Scientist: Which surface does the binder cover on this pyridoxamine 5'-phosphate oxidase N-terminal domain-containing protein from Actinomycetes? Here are the sequences.

Target: MEPLTPQARELLAGPNFAIVATTNADGSLQQTVVWAKERDGEIVFSSNTSRAKTRNLERDPNVSVLVIDRENGYRYSSIRGTARVEEAGANELIDELSHDYDGRPWPEEQPWKPRSTIVVTPARIIEH

Starting 72-residue minibinder: QDPLEFLLSMDFESPEEFYQMVAAIVLVAFPDLSSEEAQEAFEELYQKAAEAWKRQNGEELPEVEVEFDIDQ

Here is the predicted structure of the unmutated complex.
């Protein structure tokens, strides 16, 4: 188990995009762009429970998160870990991320869909 | 530097890391693209990079689905 590095924490603290990779049931790859941040040494991002990545992570918690410096594409942290799904706090999290990335509250267009917080515990980090 | 040359100069441990970096390059190089335009740029770079990766490593990359909209 490898904790977040100083670089990974720096990248997660800024408005840098993260690419989350999960595995579909048929073995094919699924990747999504998310807003993400650090919470107590873990990576958090928001997703509604109907999204493929939430179902993928409930089936197989192995996840990869790549965070790249939007101003210097040579700086990145590739973080492998395990995910868990939390239901509490997810609406607050997406608002926090929306403020951090866009400077405004999240303009929820599908309030009838429940949200989850995905929490990734880092295990291995490769950086450049 | 040419994005394809950059991708091919990197050491990847897995096809997923390769795909993540392709998507990341699209986002850094073209930050104002709509989701549709980003998907098109990804497909173009991926096709070129996948062909070169296959020539260098002798194996095809698995299928990937990438969503460029910020996940809600």
């Amino acid at each position: 188990m490898e904790p977040l590095t100083p670089q990974a924490r720096e990248l997660l603290a800024g408005p840098n995009f993260a690419i989350v990779a999960t595995t579909n049931a048929d073995g094919s790859l699924q990747q999504t762009v998310v807003w993400a941040k650090e919470r107590d040494g873990e990576i958090v991002f928001s997703s509604n429970t109907s999204r493929a990545k939430t179902r993928n992570l409930e089936r197989d918690p192995n996840v990869s998160v790549l965070v790249i410096d939007r101003e210097n594409g040579y700086r990145y942290s590739s973080i492998r870990g395990t995910a868990r799904v939390e239901e509490a706090g997810a609406n607050e999290l997406i608002d926090e991320l929306s403020h951090d990335y866009d400077g405004r509250p999240w303009p929820e267009e599908q309030p009838w869909k429940p949200r989850s917080t995905i929490v990734v515990t880092p295990a291995r980090i490769i950086e450049h | 530097q040419d994005p394809l040359e950059f991708l091919l100069s990197m050491d990847f441990e897995s096809p997923e890391e390769f795909y993540q970096m392709v998507a990341a390059i699209v986002l850094v190089a073209f930050p104002d693209l709509s989701s549709e335009e980003a998907q098109e740029a990804f497909e173009e770079l991926y096709q070129k990079a996948a062909e070169a990766w296959k020539r260098q490593n002798g194996e095809e990359l698995p299928e990937v689905e990438v969503e460029f909209d910020i996940d809600q």

Colleague: It covers a sheet face and the neighboring loops. The binder's second helix lies over target F17, I19, L66 and I68, its strand pairs with target L29 to V33, and its tail reaches target R51, K53 and W106. All structures and effects here are computed by prediction, not measured.

Scientist: What does Q20L+M21L+A23M do to the binder?

Colleague: Q20 hydrogen bonds to target I19, Q31 and S64, M21 touches target L66 and Y76, and A23 meets target I19. The variant is predicted to weaken binding greatly. L20 keeps nonpolar contacts and M23 reaches target Q31, but Q20's hydrogen bonds and the strand's pairing with target V33 disappear. Those losses may matter, though no single mutation can be blamed.

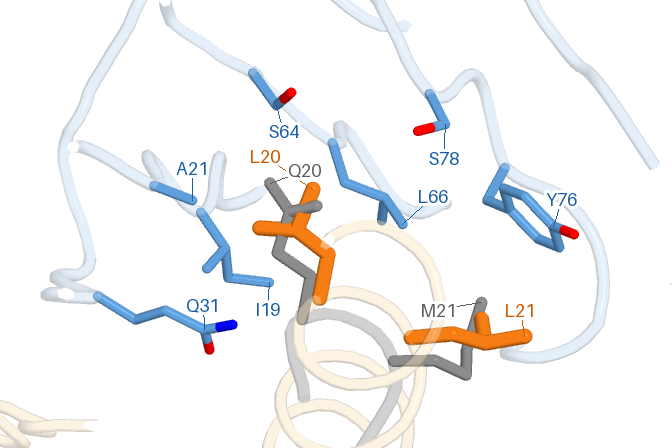
Q20L+M21L near target I19, S64, L66 and Y76, with old side chains gray, new ones orange and target residues blue. Here and below, any dashes link polar atoms that lie close in one sampled model; the text goes by what most predictions agree on, which may be fewer bonds.

Scientist: And F18M+M21L+Q39E, again from the start?

Colleague: Only M21 has steady contacts, with target L66 and Y76. Predicted binding is essentially unchanged, so the start remains the running best. L21 touches the same residues, suggesting that either hydrophobic side chain fits.

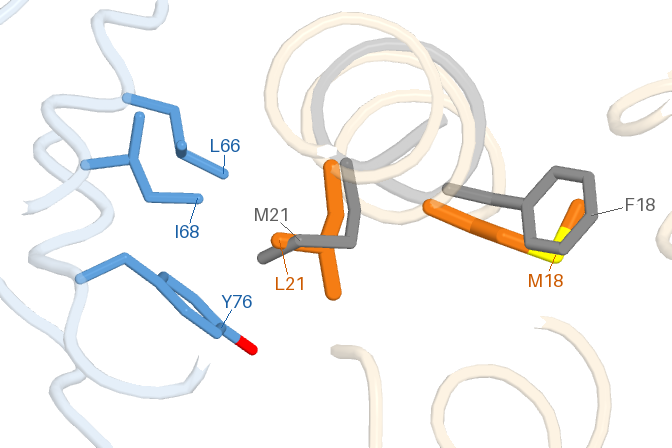
M21L+F18M with target L66, I68 and Y76.

Scientist: What about E67R+F68Y?

Colleague: E67 pairs its backbone with target Q31 and V33 and forms a salt bridge with target R51, while F68 rests against target V33. The predicted effect is strongly negative. Both positions lose V33, and R67 puts a positive charge near R51, which probably repels it.

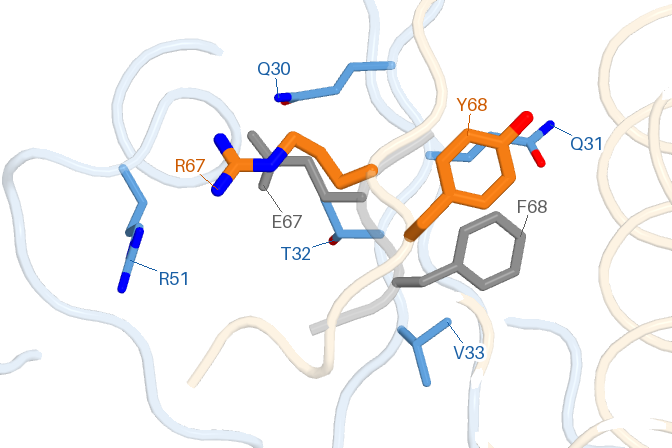
E67R+F68Y with target Q31, V33 and R51.

Scientist: How does Q1M+M21L fare?

Colleague: Q1 grazes target Y74, and M21 meets target L66 and Y76. This is expected to hurt. M1 gains a backbone hydrogen bond to Y74 and L21 keeps its partners, while binder E17 loses its salt bridge to target R80. That bridge also vanishes in the neutral variant, so the cause is unclear.

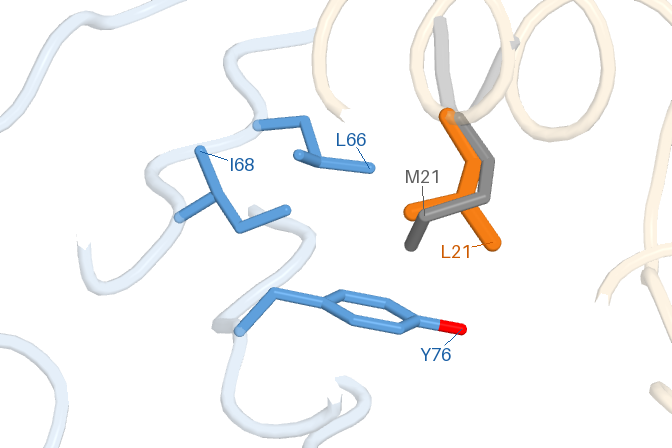
M21L beside target L66, I68 and Y76.

Scientist: What happens with E16A+E63K?

Colleague: E16 touches target L29 and Q31 and forms a salt bridge with target R80; E63 pairs its backbone with L29. Binding is predicted to weaken. Alanine cannot make the bridge, K63 loses the pairing, and binder S14 lets go of R80. Any of these could contribute.

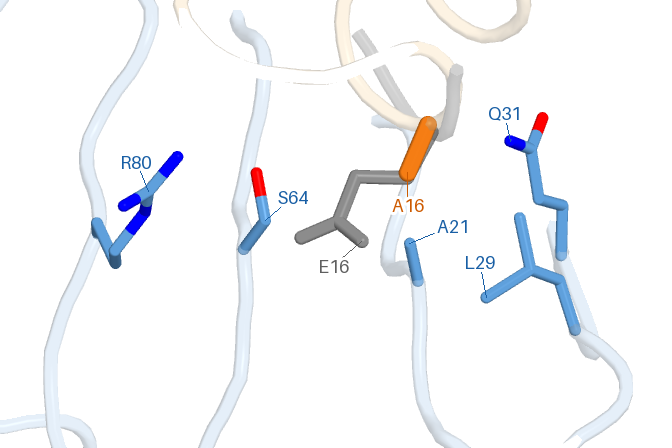
E16A with target L29, Q31 and R80.

Scientist: Suppose we take Y19H+E65M+I70Q.

Colleague: Y19 leans on target L29, E65 pairs with the target's backbone at L29 and Q31, and I70 contacts target F17, V33 and W35. The predicted effect is large and negative. No reliable pose emerges, so it is only a guess that more polar residues suit those greasy spots poorly.

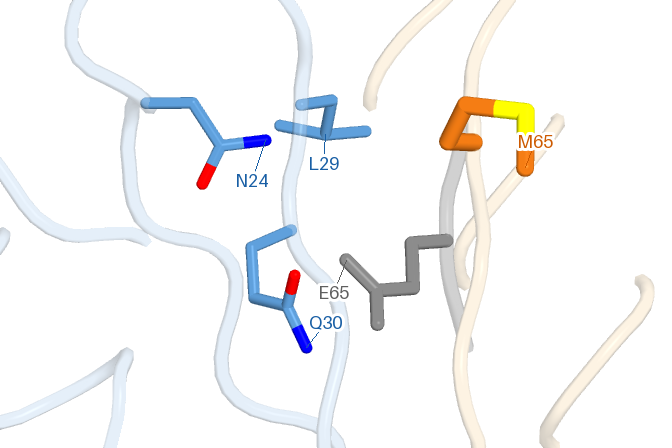
E65M near target N24, L29 and Q30.

Scientist: And Q1R+S14A+E67K?

Colleague: Q1 skims target Y74, S14 hydrogen bonds to target R80, and E67 bridges to target R51. The variant is expected to hurt. R1 settles against Y74, but both polar links vanish, along with pairing to target V33. Lysine may be another poor neighbor for R51.

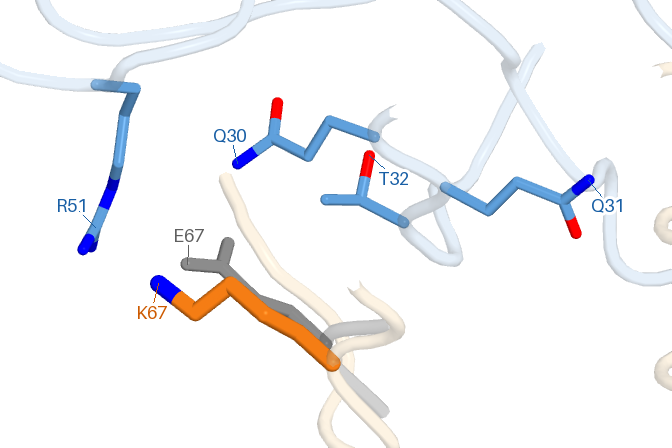
E67K with target Q31, T32 and R51.

Scientist: Where does A24L+Q72R land?

Colleague: A24 sits against target I68, while Q72 touches target W106 and hydrogen bonds through its backbone to target R115. This is predicted to weaken binding severely. The placement is uncertain, but leucine might crowd the helix interface, or arginine might repel R115.

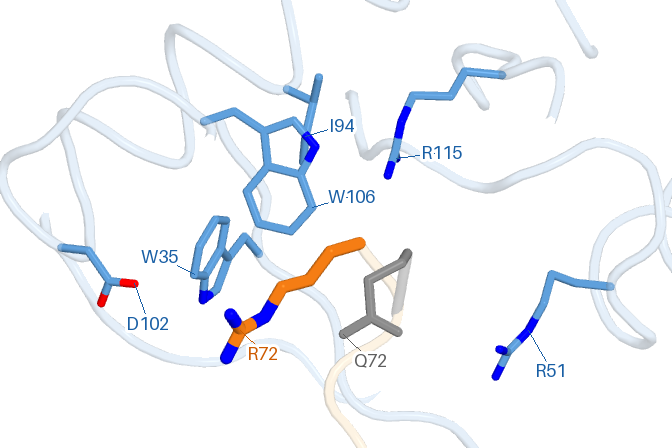
Q72R with target R51, W106 and R115.

Scientist: What of F6E+E16D+E17S?

Colleague: F6 lies against target Y74, and both glutamates form salt bridges with target R80. It is expected to hurt badly. With no dependable pose, I can only infer a cost from losing the aromatic ring and shortening or removing the acids.

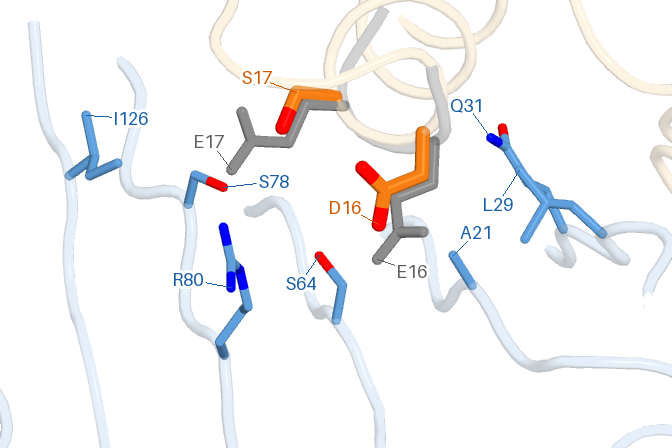
E16D+E17S near target L29, Q31 and R80.

Scientist: How about P62F+V64F+E67H?

Colleague: P62 and V64 cover target L29, V64 also meets target Q31, and E67 pairs with the target's strand and bridges to its R51. The predicted effect is sharply negative. The binder has no convincing placement; perhaps the bulky rings disturb strand pairing.

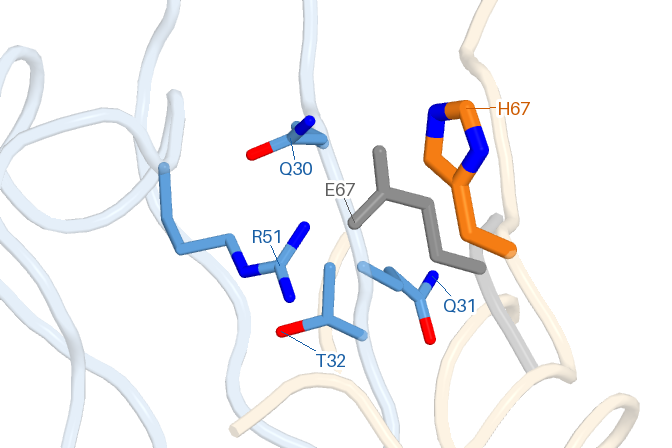
E67H beside target Q31, T32 and R51.

Scientist: What comes of F6Y+L27F?

Colleague: F6 touches target Y74, and L27 touches target F17 and V33. Binding is predicted to weaken substantially. Both replacements keep those partners, yet binder E67 and F68 lose V33, and E67 loses target R51. The larger F27 might displace the strand, but it isn't tested alone.

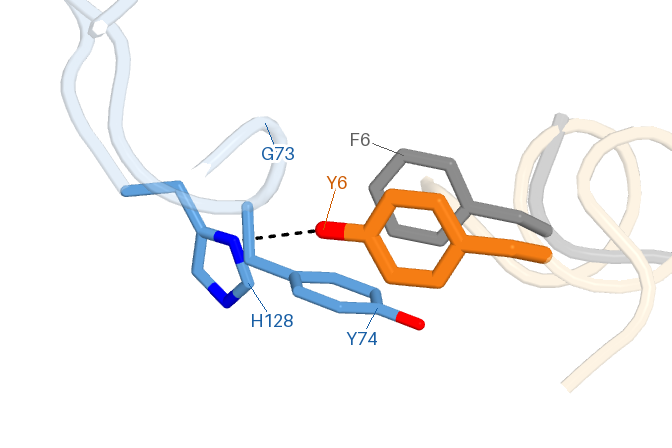
F6Y with target G73, Y74 and H128.

Scientist: And Q20R+F68Q+I70V?

Colleague: Q20 nestles among target I19, A21, S64 and L66, while F68 and I70 share target V33. This is expected to hurt considerably. No trustworthy pose results, though burying arginine in a largely nonpolar pocket would plausibly be costly.

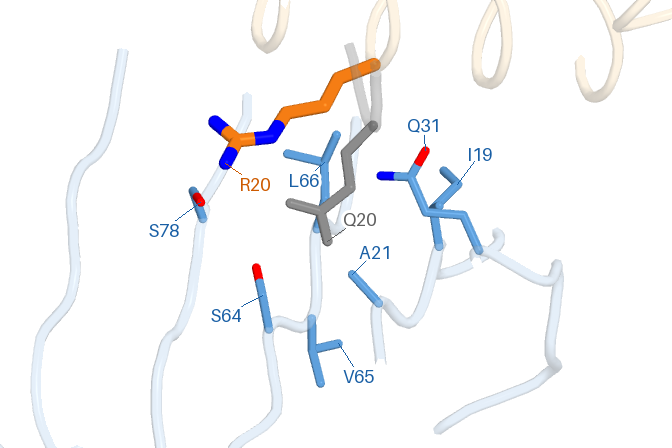
Q20R among target I19, A21, S64 and L66.

Scientist: What does A23M+A29F do?

Colleague: A23 touches target I19, and A29 has no lasting contact. The pair is predicted to strengthen binding and becomes the running best. M23 extends to target Q31 and T32, perhaps filling space beside the paired strands, while F29 makes no steady contact. A23M also appears in the unfavorable opening variant, so its companions seem to matter.

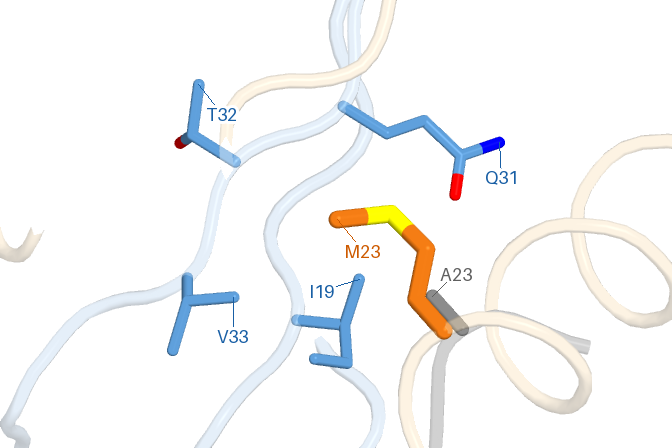
A23M with target I19, Q31 and T32.

Scientist: On that background, what about E16D+Q20E+E67R?

Colleague: E16 touches target L29 and Q31, Q20 hydrogen bonds in its pocket at target S64, and E67 pairs with target Q31 and V33. The predicted effect is heavily negative. The pose is unresolved, but a buried charge at binder position 20 is again a suspect, as is R67.

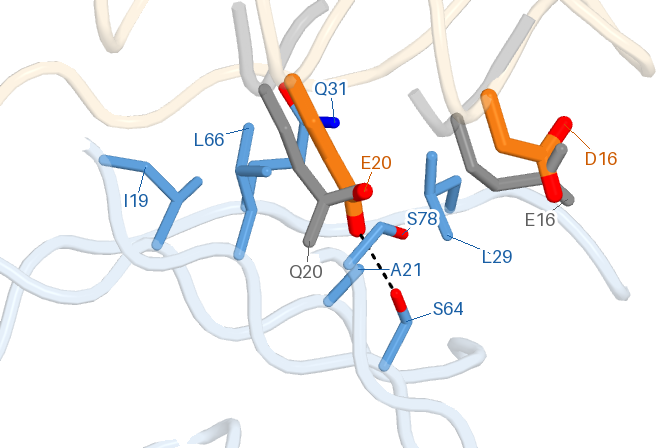
Q20E+E16D near target I19, L29, S64 and L66.

Scientist: How does E16A+A38K+A41K compare?

Colleague: E16 contacts target L29 and Q31, with no bridge to R80 in this background, and neither alanine has a steady target contact. The variant is expected to help, and it is the new running best. A16 makes only light contact and the lysines none, while binder F6 gains target H128 and binder L27 gains target I19. E16A may cost less with its bridge already gone, but the contacts don't clearly explain the gain.

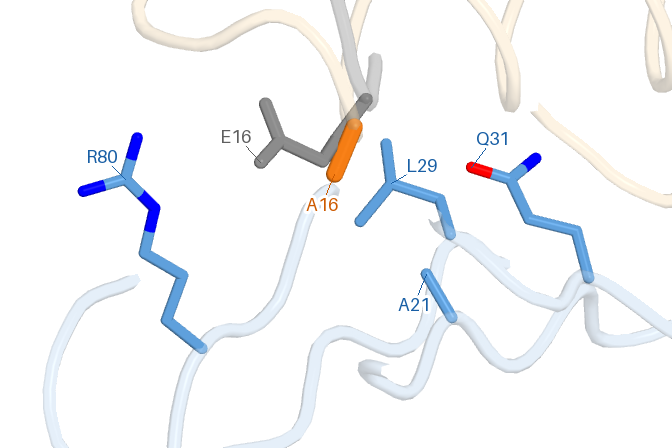
E16A with target A21, L29, Q31 and R80.

Scientist: And E67T+F68S+D71W?

Colleague: E67 pairs with target Q31, F68 brushes target V33, and D71 pairs with V33 and forms salt bridges with target R51 and K53. This is predicted to weaken binding. T67 hydrogen bonds to target Q30 and T32, and S68 to V33, but W71 merely rests on V33. Losing the polar links of D71 probably outweighs the additions.

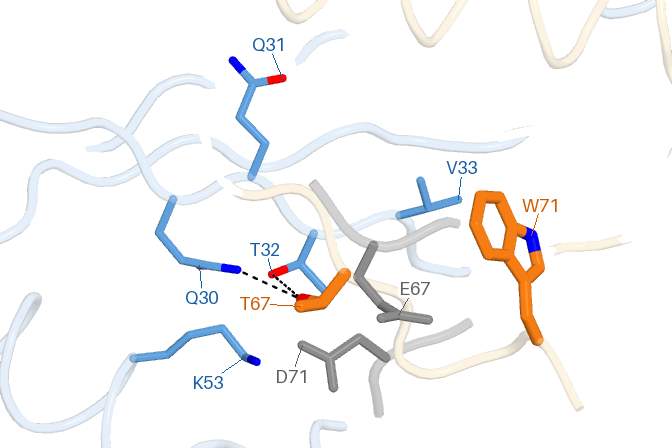
D71W+E67T with target Q30, T32, V33 and K53, the old binder overlaid on the new pose.

Scientist: What about Q20L+M21L+A24G?

Colleague: Q20 hydrogen bonds to target I19 and S64, M21 touches target Y76, and A24 touches target I68. The predicted effect is positive, making this the running best. L20 contacts target I19, V20, A21, Q31, S64, V65 and L66, L21 keeps Y76, and G24 makes only glancing contact. Both leucines are in the opening variant too, so glycine or the accumulated mutations may let L20 seat more deeply.

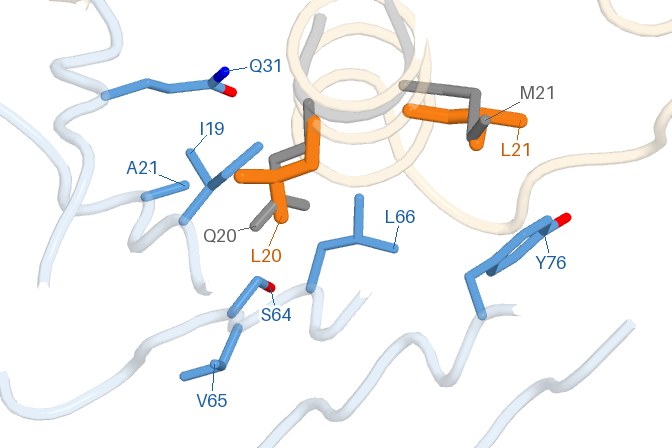
Q20L+M21L with target I19, S64, V65, L66 and Y76.

Scientist: And A50S+I70P+D71N?

Colleague: A50 has no steady contact, I70 touches target V33 and W35, and D71 bridges to target R51 and K53. The predicted effect is about neutral, and the running best stays. P70 gives up most of its contact, but N71 keeps the backbone pairing with V33 and hydrogen bonds to K53. A small polar residue may suffice there.

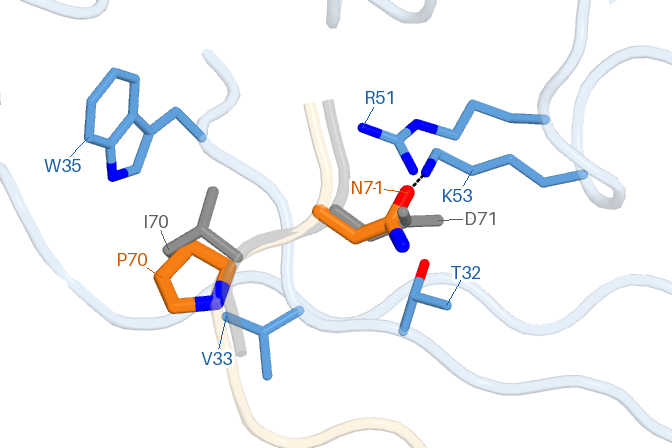
D71N+I70P with target V33, W35, R51 and K53.

Scientist: Which design is best overall?

Colleague: The one carrying E16A+Q20L+M21L+A23M+A24G+A29F+A38K+A41K. It is predicted to bind far more strongly than the start, with a confidently modelled interface.

Its sequence is: QDPLEFLLSMDFESPAEFYLLVMGIVLVFFPDLSSEEKQEKFEELYQKAAEAWKRQNGEELPEVEVEFDIDQ

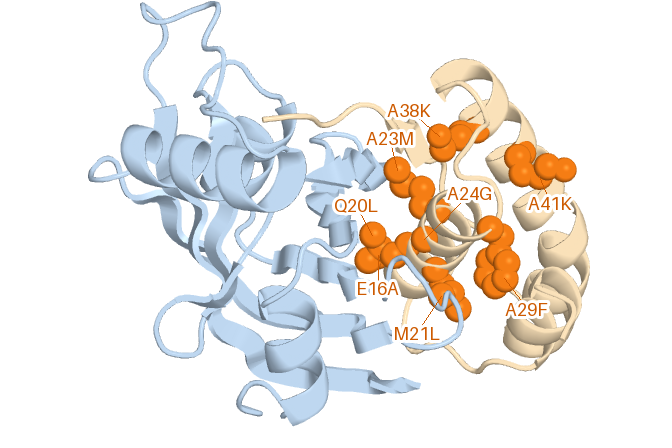
The final complex, with the target pale blue, the binder pale orange and side chains that differ from the start as orange spheres.

Scientist: So what does this target want from a binder?

Colleague: The predictions favor a hydrophobic helix face beside a paired strand. On the binder, that means L20 in the pocket around target I19 and L66, leucine or methionine at 21 against target Y76, M23 reaching target Q31, a tiny residue at 24, and L27 and V28 over target F17. Binder F6 and F29 add aromatic contact at target Y74.

Binder positions 63, 65, 67 and 71 pair their backbones with the target stretch from L29 to V33. Around the rim, binder E13 and E17 complement target R80, and aspartate or asparagine at binder position 71 suits target R51 and K53.

Variants with charge at binder position 20, positive charge at 67, or added bulk at 24, 27, 62, 64 or 71 are all predicted to bind more weakly. Every mutation comes in company, so these preferences are inferences, and the favorable ones are best kept in their combinations.